Designing a minibinder against Haemophilus pseudouridine synthase

The chemical problem at this site on Haemophilus pseudouridine synthase was its mixed character. Strands offered aromatic and aliphatic side chains to bury, but among them and in the surrounding loops lay acids, bases and backbone groups that give up water reluctantly unless offered a polar partner. All structures and outcomes here came from computation rather than experiment.

Target sequence: MKKSLTLAVLSLCAASSVFAASDVPQEPQPTLYLSTYDMSGKTPTDLGKKDISRSAKAHQLCWVANGNFAKQITVTEVFKSPEKTTFAVSENPNAVKVSEDKKTHTITTTRDALNQGKTVVNCWKFDEKDPRGQYTIQVQVGEIVYDPLTFNVVK

Starting binder, 89 residues: DSKMTIDEVLEFIEDLLDDLSPEDRDEFIEILYELADQKGDPDEEVIDRFDEIADRYRETEKDNGMTDEDIDIRFGIILNKLLGKGAQQ

Computed backbone of the complex, before any changes:
Amino acid sequence: MKKSLTLAVLSLCAASSVFAASDVPQEPQPTLYLSTYDMSGKTPTDLGKKDISRSAKAHQLCWVANGNFAKQITVTEVFKSPEKTTFAVSENPNAVKVSEDKKTHTITTTRDALNQGKTVVNCWKFDEKDPRGQYTIQVQVGEIVYDPLTFNVVK
Amino acid sequence: DSKMTIDEVLEFIEDLLDDLSPEDRDEFIEILYELADQKGDPDEEVIDRFDEIADRYRETEKDNGMTDEDIDIRFGIILNKLLGKGAQQ
């Protein structure tokens, strides 16, 4: 009786967990989170949006990849811009491959994973040189190619 | 966007250093100097020690309204800037 009741309760709780199921996908694939952060305070503040101001000096567009990564890992970022633009990497100018129309930039770097290999992050600032409009970014971390994401550069 | 010197990094994160215990603050400063000397080829042990400080900070701050992403972004910016991998804007 006691064992059967305990098992039945656990089974019932498991069945009712469908009601509490998260909106986040439960697939094994790692996810990529993209948002705009305000860096002016004590800690970054997630603005919860994909609009990045090109005039707000403390705003950065950041992505976070969650997974299980080697401690040093190759990252590729492919940006598509609405107009001709530039992306610069001061430590390695050869990290950037530019398309003929200057609207596609492929940036390849080696980065260090955090949180015991579970997290890779990168952030970008924009300024008045950067055209306003809709951009896309596609991130690859090691062997994982994430779906392209859309963001907007705004005034 | 330029790479930051160790002194510029320390000034940038002064408020983070204030949130660490005195022991962790001293250890973190030592780690940052070691990373600055190693630049783009850091010893894995030094990266592990950096990540351990980040883990303790994460545990301390988890009830203060910060997500793991917020904390990982801050520590990731520090690491990338110090190693010369953050000058991508």

Initially, the binder's helix 4 laid I73 against target Y37, C62 and V64, helix 3 ran past target L114 to Q116, and the C-terminal tail reached toward target K125. Each design was built on, and compared with, the best one so far, called the incumbent. Mutations always refer to the binder.

R74→K, in helix 4, was predicted to be harmless but no improvement, and was not kept. Like arginine, lysine hydrogen bonded to the backbone of target K42 and lay against target P44. Either long, positive side chain apparently could do this job.

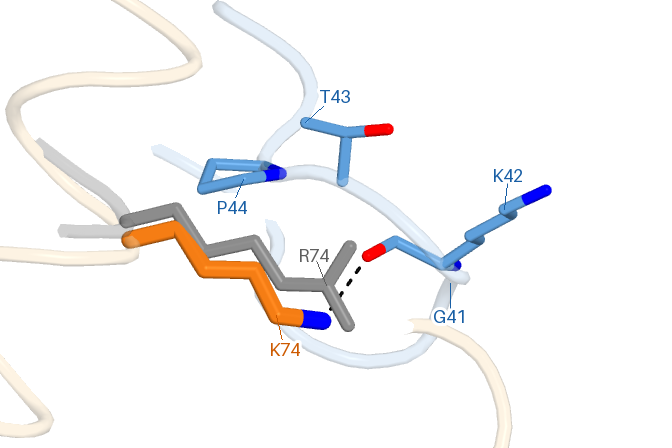
R74→K beside target K42, T43 and P44, with the old side chain gray, the new one orange and target residues blue. Each close-up shows one of several predicted models, with close polar atoms joined by dashes; the discussion ignores those that don't recur across predictions.

M66→L + N80→L + Q88→L scored far below the incumbent. Loop residue M66 had rested on target T43, N80 in helix 4 had grazed target R111, V121 and N122, and Q88 in the tail had brushed target A88 and W124. The variant had no reliable pose, so its contacts could neither explain the drop nor single out one leucine.

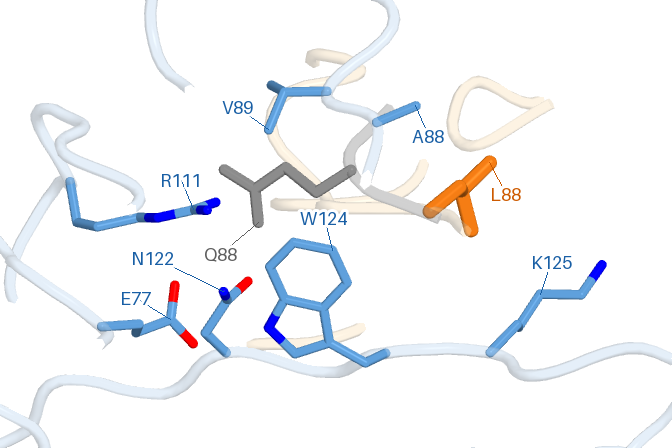
Q88→L near target A88, W124 and K125.

K85→F, in the tail, gave a poorer predicted binder. Lysine had formed a salt bridge with target D112 and hydrogen bonds with target T110 and R111. Phenylalanine only leaned on target E91, T109 and R111. A ring cannot pair with a carboxylate as an amine does, which probably made this a bad trade.

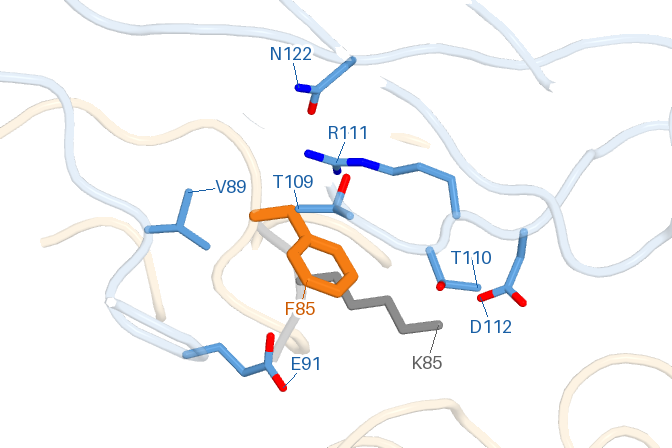
K85→F among target E91, T109, T110, R111 and D112.

E69→I + D72→G + L79→N, all in helix 4, was expected to hurt badly. The original residues had met target V64, T119 and D112, respectively, with D72 making a hydrogen bond. No dependable pose emerged. Glycine removes a side chain and tends to loosen helices, but its share of the damage was unknown.

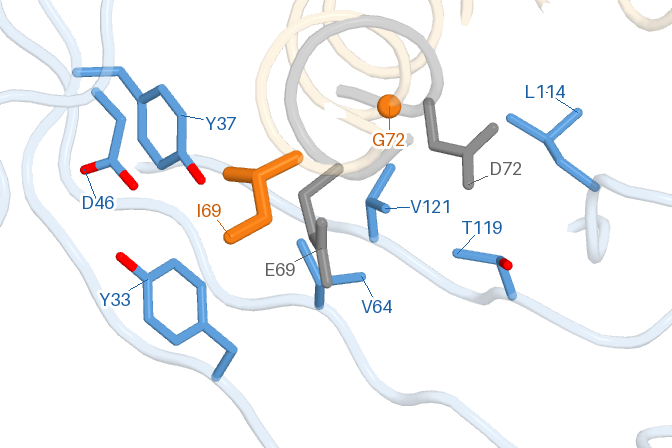
E69→I and D72→G near target Y33, V64 and T119, with the variant laid onto the earlier design's pose.

M66→T was predicted to be helpful and became the incumbent. Methionine had pressed against target T43, whereas threonine hardly reached it, so the contacts did not explain the gain. A small polar residue may simply have suited the loop before helix 4.

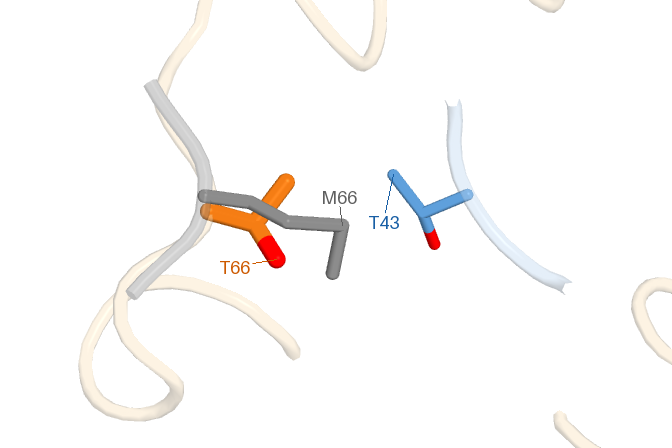
M66→T next to target T43.

E69→T + D70→E, in helix 4, was predicted to boost binding greatly, and both mutations were carried forward. Neither old side chain had done more than skim the target in the incumbent. T69 now sat against target Y33, while E70 lay along target P44, T45 and D46 and hydrogen bonded to the D46 backbone. Glutamate's extra methylene plausibly let the same charge reach a backbone partner, though the two mutations were not separated. Binder D72 also switched its hydrogen bond from target T119 to N115.

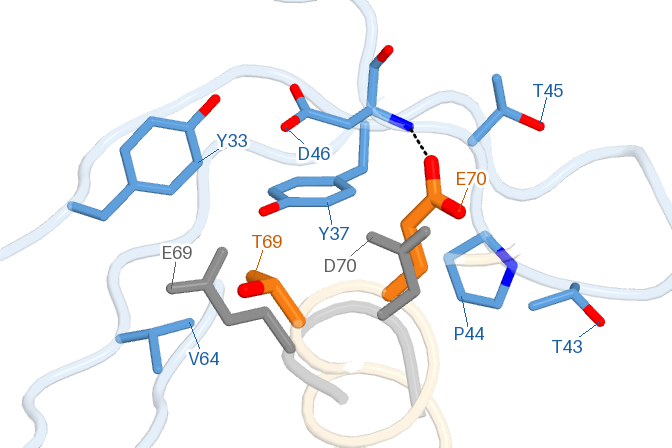
D70→E and E69→T with target Y33, P44, T45, D46 and V64.

Q88→N scored level with the incumbent and was set aside. Glutamine had only a marginal contact, while asparagine made a backbone-to-backbone hydrogen bond with target A88, and binder Q89 gained bonds to target T85 and K125. Extra hydrogen bonds in the tail did not by themselves improve the prediction.

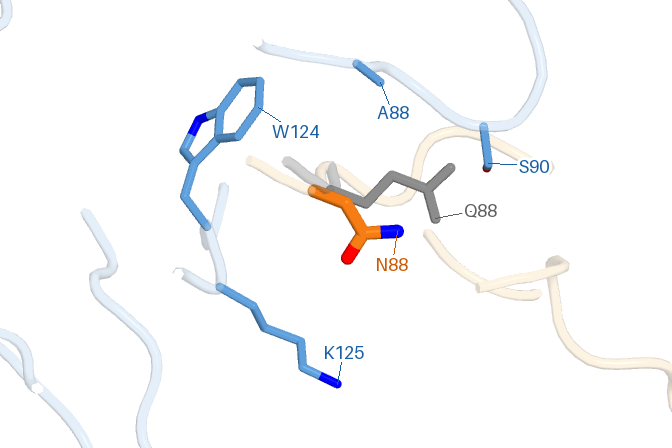
Q88→N near target A88, S90, W124 and K125.

I77→L + Q89→Y was expected to make no real difference, so the incumbent stayed. In helix 4, leucine covered target M39 and C123 as isoleucine had, suggesting that either shape fitted this nonpolar patch. At the tail's tip, tyrosine remained as loosely engaged around target T86 and K125 as glutamine had been.

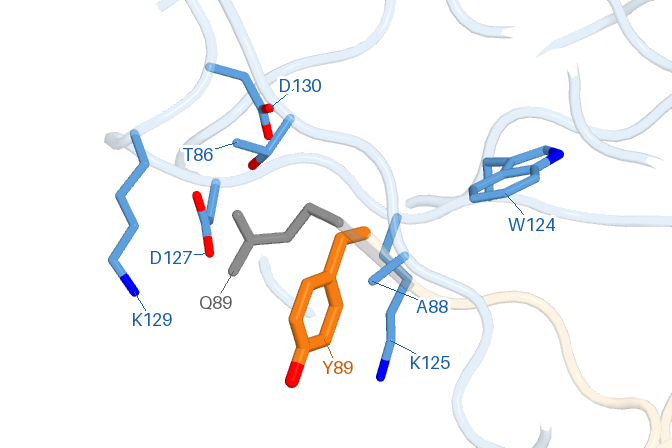
Q89→Y near target T86, A88, K125 and D130.

R74→F was a much poorer predicted binder. Arginine had hydrogen bonded to target T43 and the K42 backbone while lying against T43 and P44. Phenylalanine ended up on target L114, N115 and T119, with the binder in a different pose. Since lysine had been tolerated, a long, positive hydrogen bond donor here probably helped fix the orientation.

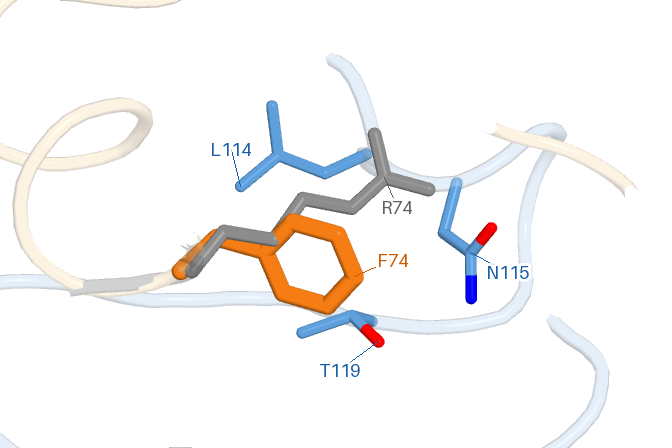
R74→F with target L114, N115 and T119, the old binder laid onto the new pose.

With F75→L + N80→L + K85→R, predicted binding diminished sharply. In helix 4, position 75 stayed at the fringe of target L114, while L80 settled onto target R111, N122 and C123. In the tail, R85 kept the salt bridge to target D112 but lost the bond to T110 and brought its charge close to target R111. Binder F50 and D51 also lost contacts with target L114 and N115. Repulsion or greasy contact with polar groups could have contributed, but neither was isolated.

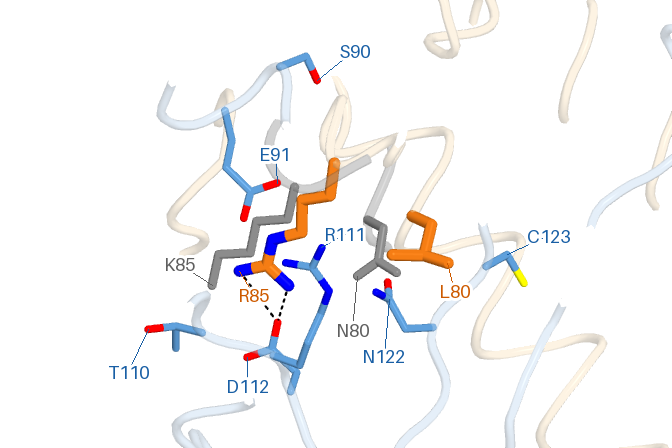
K85→R and N80→L among target T110, R111, D112, N122 and C123.

R58→K, in helix 3, had a neutral predicted effect and was not adopted. Both residues hydrogen bonded to target N115, so arginine's guanidinium group seemed unnecessary when another long donor was available.

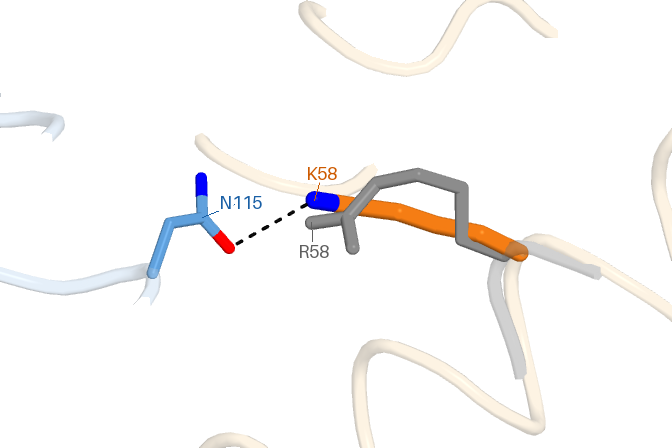
R58→K beside target N115.

L79→N alone was predicted to be very harmful. Leucine in helix 4 had lain against target L114, whereas asparagine hydrogen bonded to target D112. Binder F50 lost its contact with L114, and binder D51 its bond to the target N115 backbone. The new hydrogen bond apparently could not replace a nonpolar contact that helped seat both helices. This mutation may also have contributed to the earlier drop with E69→I and D72→G.

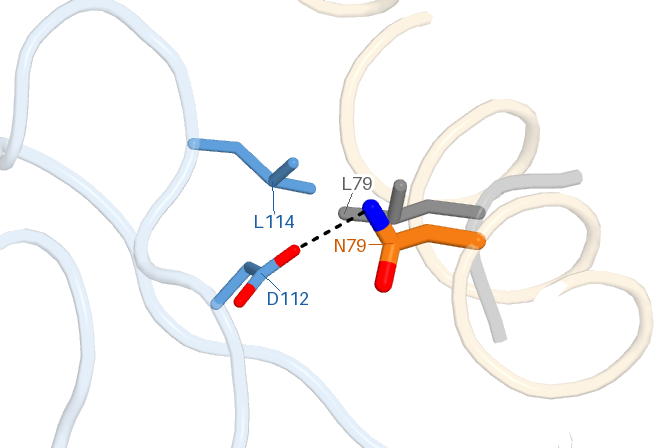
L79→N with target D112 and L114.

A54→L + N80→D + A87→N scored above the incumbent and replaced it. In helix 3, leucine reached target L114, where alanine had made no steady contact. In helix 4, D80 turned a glancing approach to target R111 into a salt bridge. In the tail, N87 kept alanine's contact with target W124 and added hydrogen bonds to target N122 and the backbones of C123 and K125. Each mutation matched its neighbors chemically, but the credit belonged to the set.

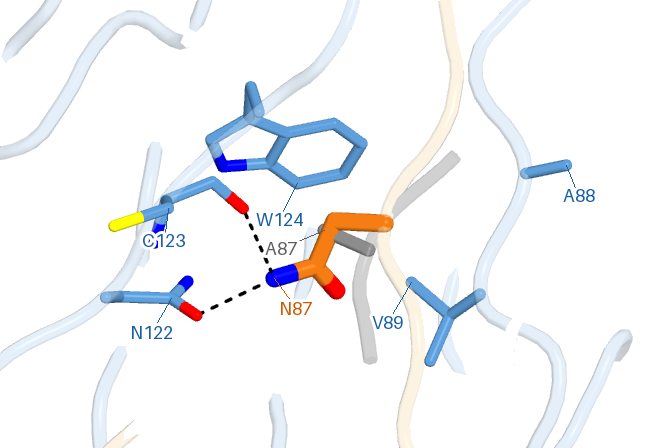
A87→N beside target N122, C123 and W124.

D51→M + Q89→Y was expected to hurt. In helix 3, aspartate had hydrogen bonded to the backbones of target N115 and Q116, while methionine retained only contact with L114. In the tail, tyrosine kept a backbone bond to target K125 but gave up glutamine's bond to target T85 and its contacts with F87, F126 and D130. Y89 had been tolerated when Q89 was scarcely engaged, so that earlier result did not clear it here.

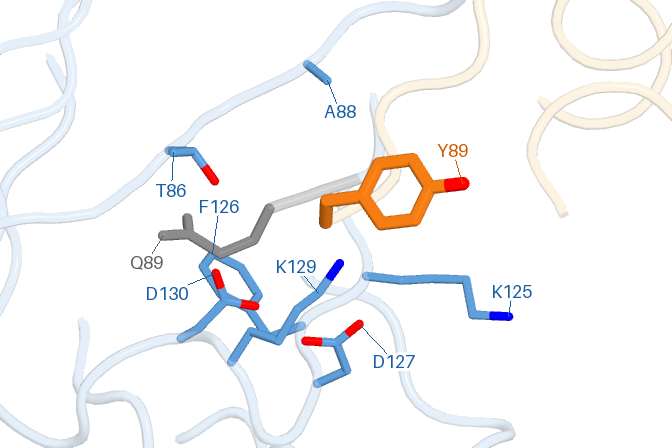
Q89→Y near target K125, F126 and D130.

E44→D + D80→G + Q89→N fell far below the incumbent in the predictions. Position 44 in helix 3 still touched target K71, but G80 lost the salt bridge to target R111, and the shorter N89 lost glutamine's contacts and merely brushed target A88. These losses seemed likelier causes than the conservative change at 44, and glycine may also have weakened helix 4.

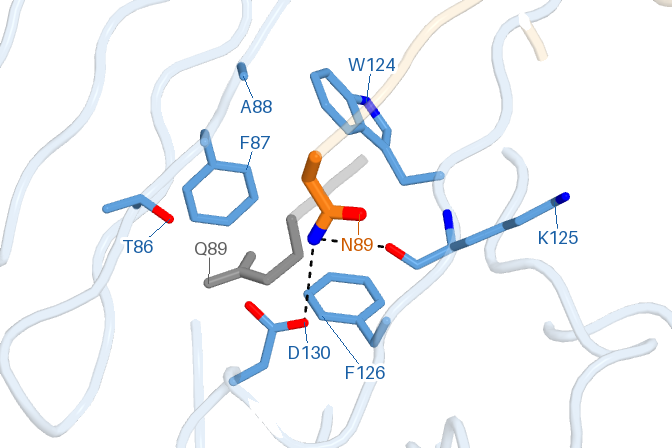
Q89→N near target F87, A88, K125 and F126.

D15→S + L54→H + Q88→L made a poorer predicted binder. Position 15 in helix 1 stayed against target K42 but lost its complementary charge. H54 still touched target L114 and added a hydrogen bond to N115, while L88 lost the backbone bond to target A88. Binder P42 and I47 also came away from target D112, and binder F50 from L114. Helix 3 may have sat less snugly, though no single mutation could be blamed.

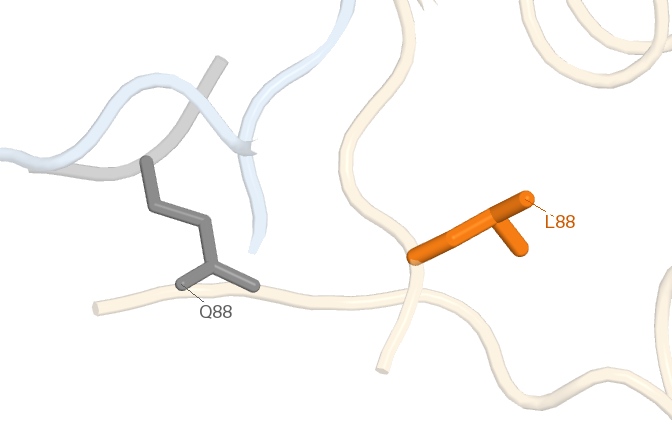
Q88→L with the old binder laid onto the new pose and no target residue close enough to draw.

D48→F + D51→S + L79→I was predicted to diminish binding severely. F48 gave up the salt bridge to target K71, and S51 lost the backbone bonds to target N115 and Q116, only grazing A113. Position 79 lay at the edge of target D112 and L114 both before and after. Binder L54, R58 and D72 lost contacts with target L114 or N115 as well, suggesting that removing the two acids loosened this whole side, although the isoleucine could have contributed.

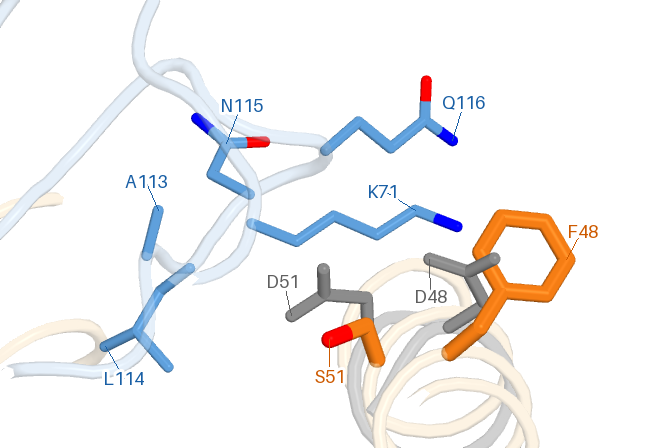
D51→S and D48→F with target K71, A113, L114, N115 and Q116.

The best design overall carried A54→L + M66→T + E69→T + D70→E + N80→D + A87→N. It was a far better predicted binder than the start, and its interface was modelled with confidence.

Final binder: DSKMTIDEVLEFIEDLLDDLSPEDRDEFIEILYELADQKGDPDEEVIDRFDEILDRYRETEKDNGTTDTEIDIRFGIILDKLLGKGNQQ

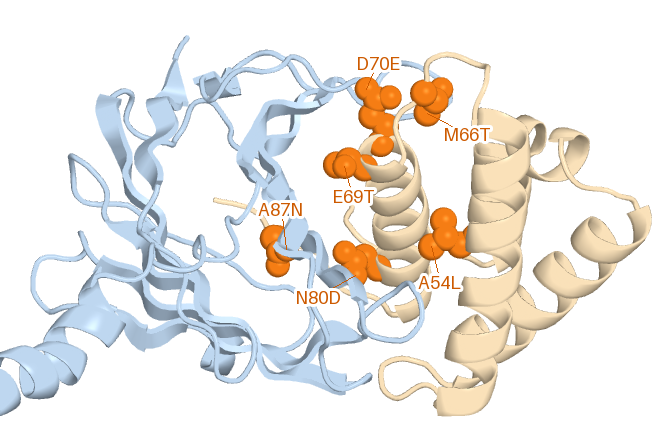
The whole final complex, with the target pale blue, the binder pale orange and side chains that differ from the start as orange spheres.

The predictions favored nonpolar side chains on the target's greasy patches. Binder I73, which was never mutated, covered target Y37, P44, C62, V64, V121 and C123, and isoleucine or leucine at binder 77 met target M39. Binder F50 and L54 gathered on target L114, with leucine preferred to asparagine at nearby binder 79.

Around those patches, the predictions favored matched polar partners. The clearest cases were arginine or lysine at binder 74 for the target K42 backbone, and lysine at binder 85 for target D112. Either base served at binder 58, and threonine beat methionine at binder 66. Support for binder T69, E70, D80 and N87, like that for L54, came only from grouped mutations, as did the case for keeping binder D48 against target K71 and binder D51 on the target N115 and Q116 backbones.

The changes to avoid, by these predictions, were aromatic rings at binder 74 or 85, asparagine at 79 and, less certainly, glycine in helix 4, leucine at 80 or loss of the acids at 48 and 51. New contacts seldom paid when they displaced a well-matched salt bridge, backbone hydrogen bond or nonpolar fit.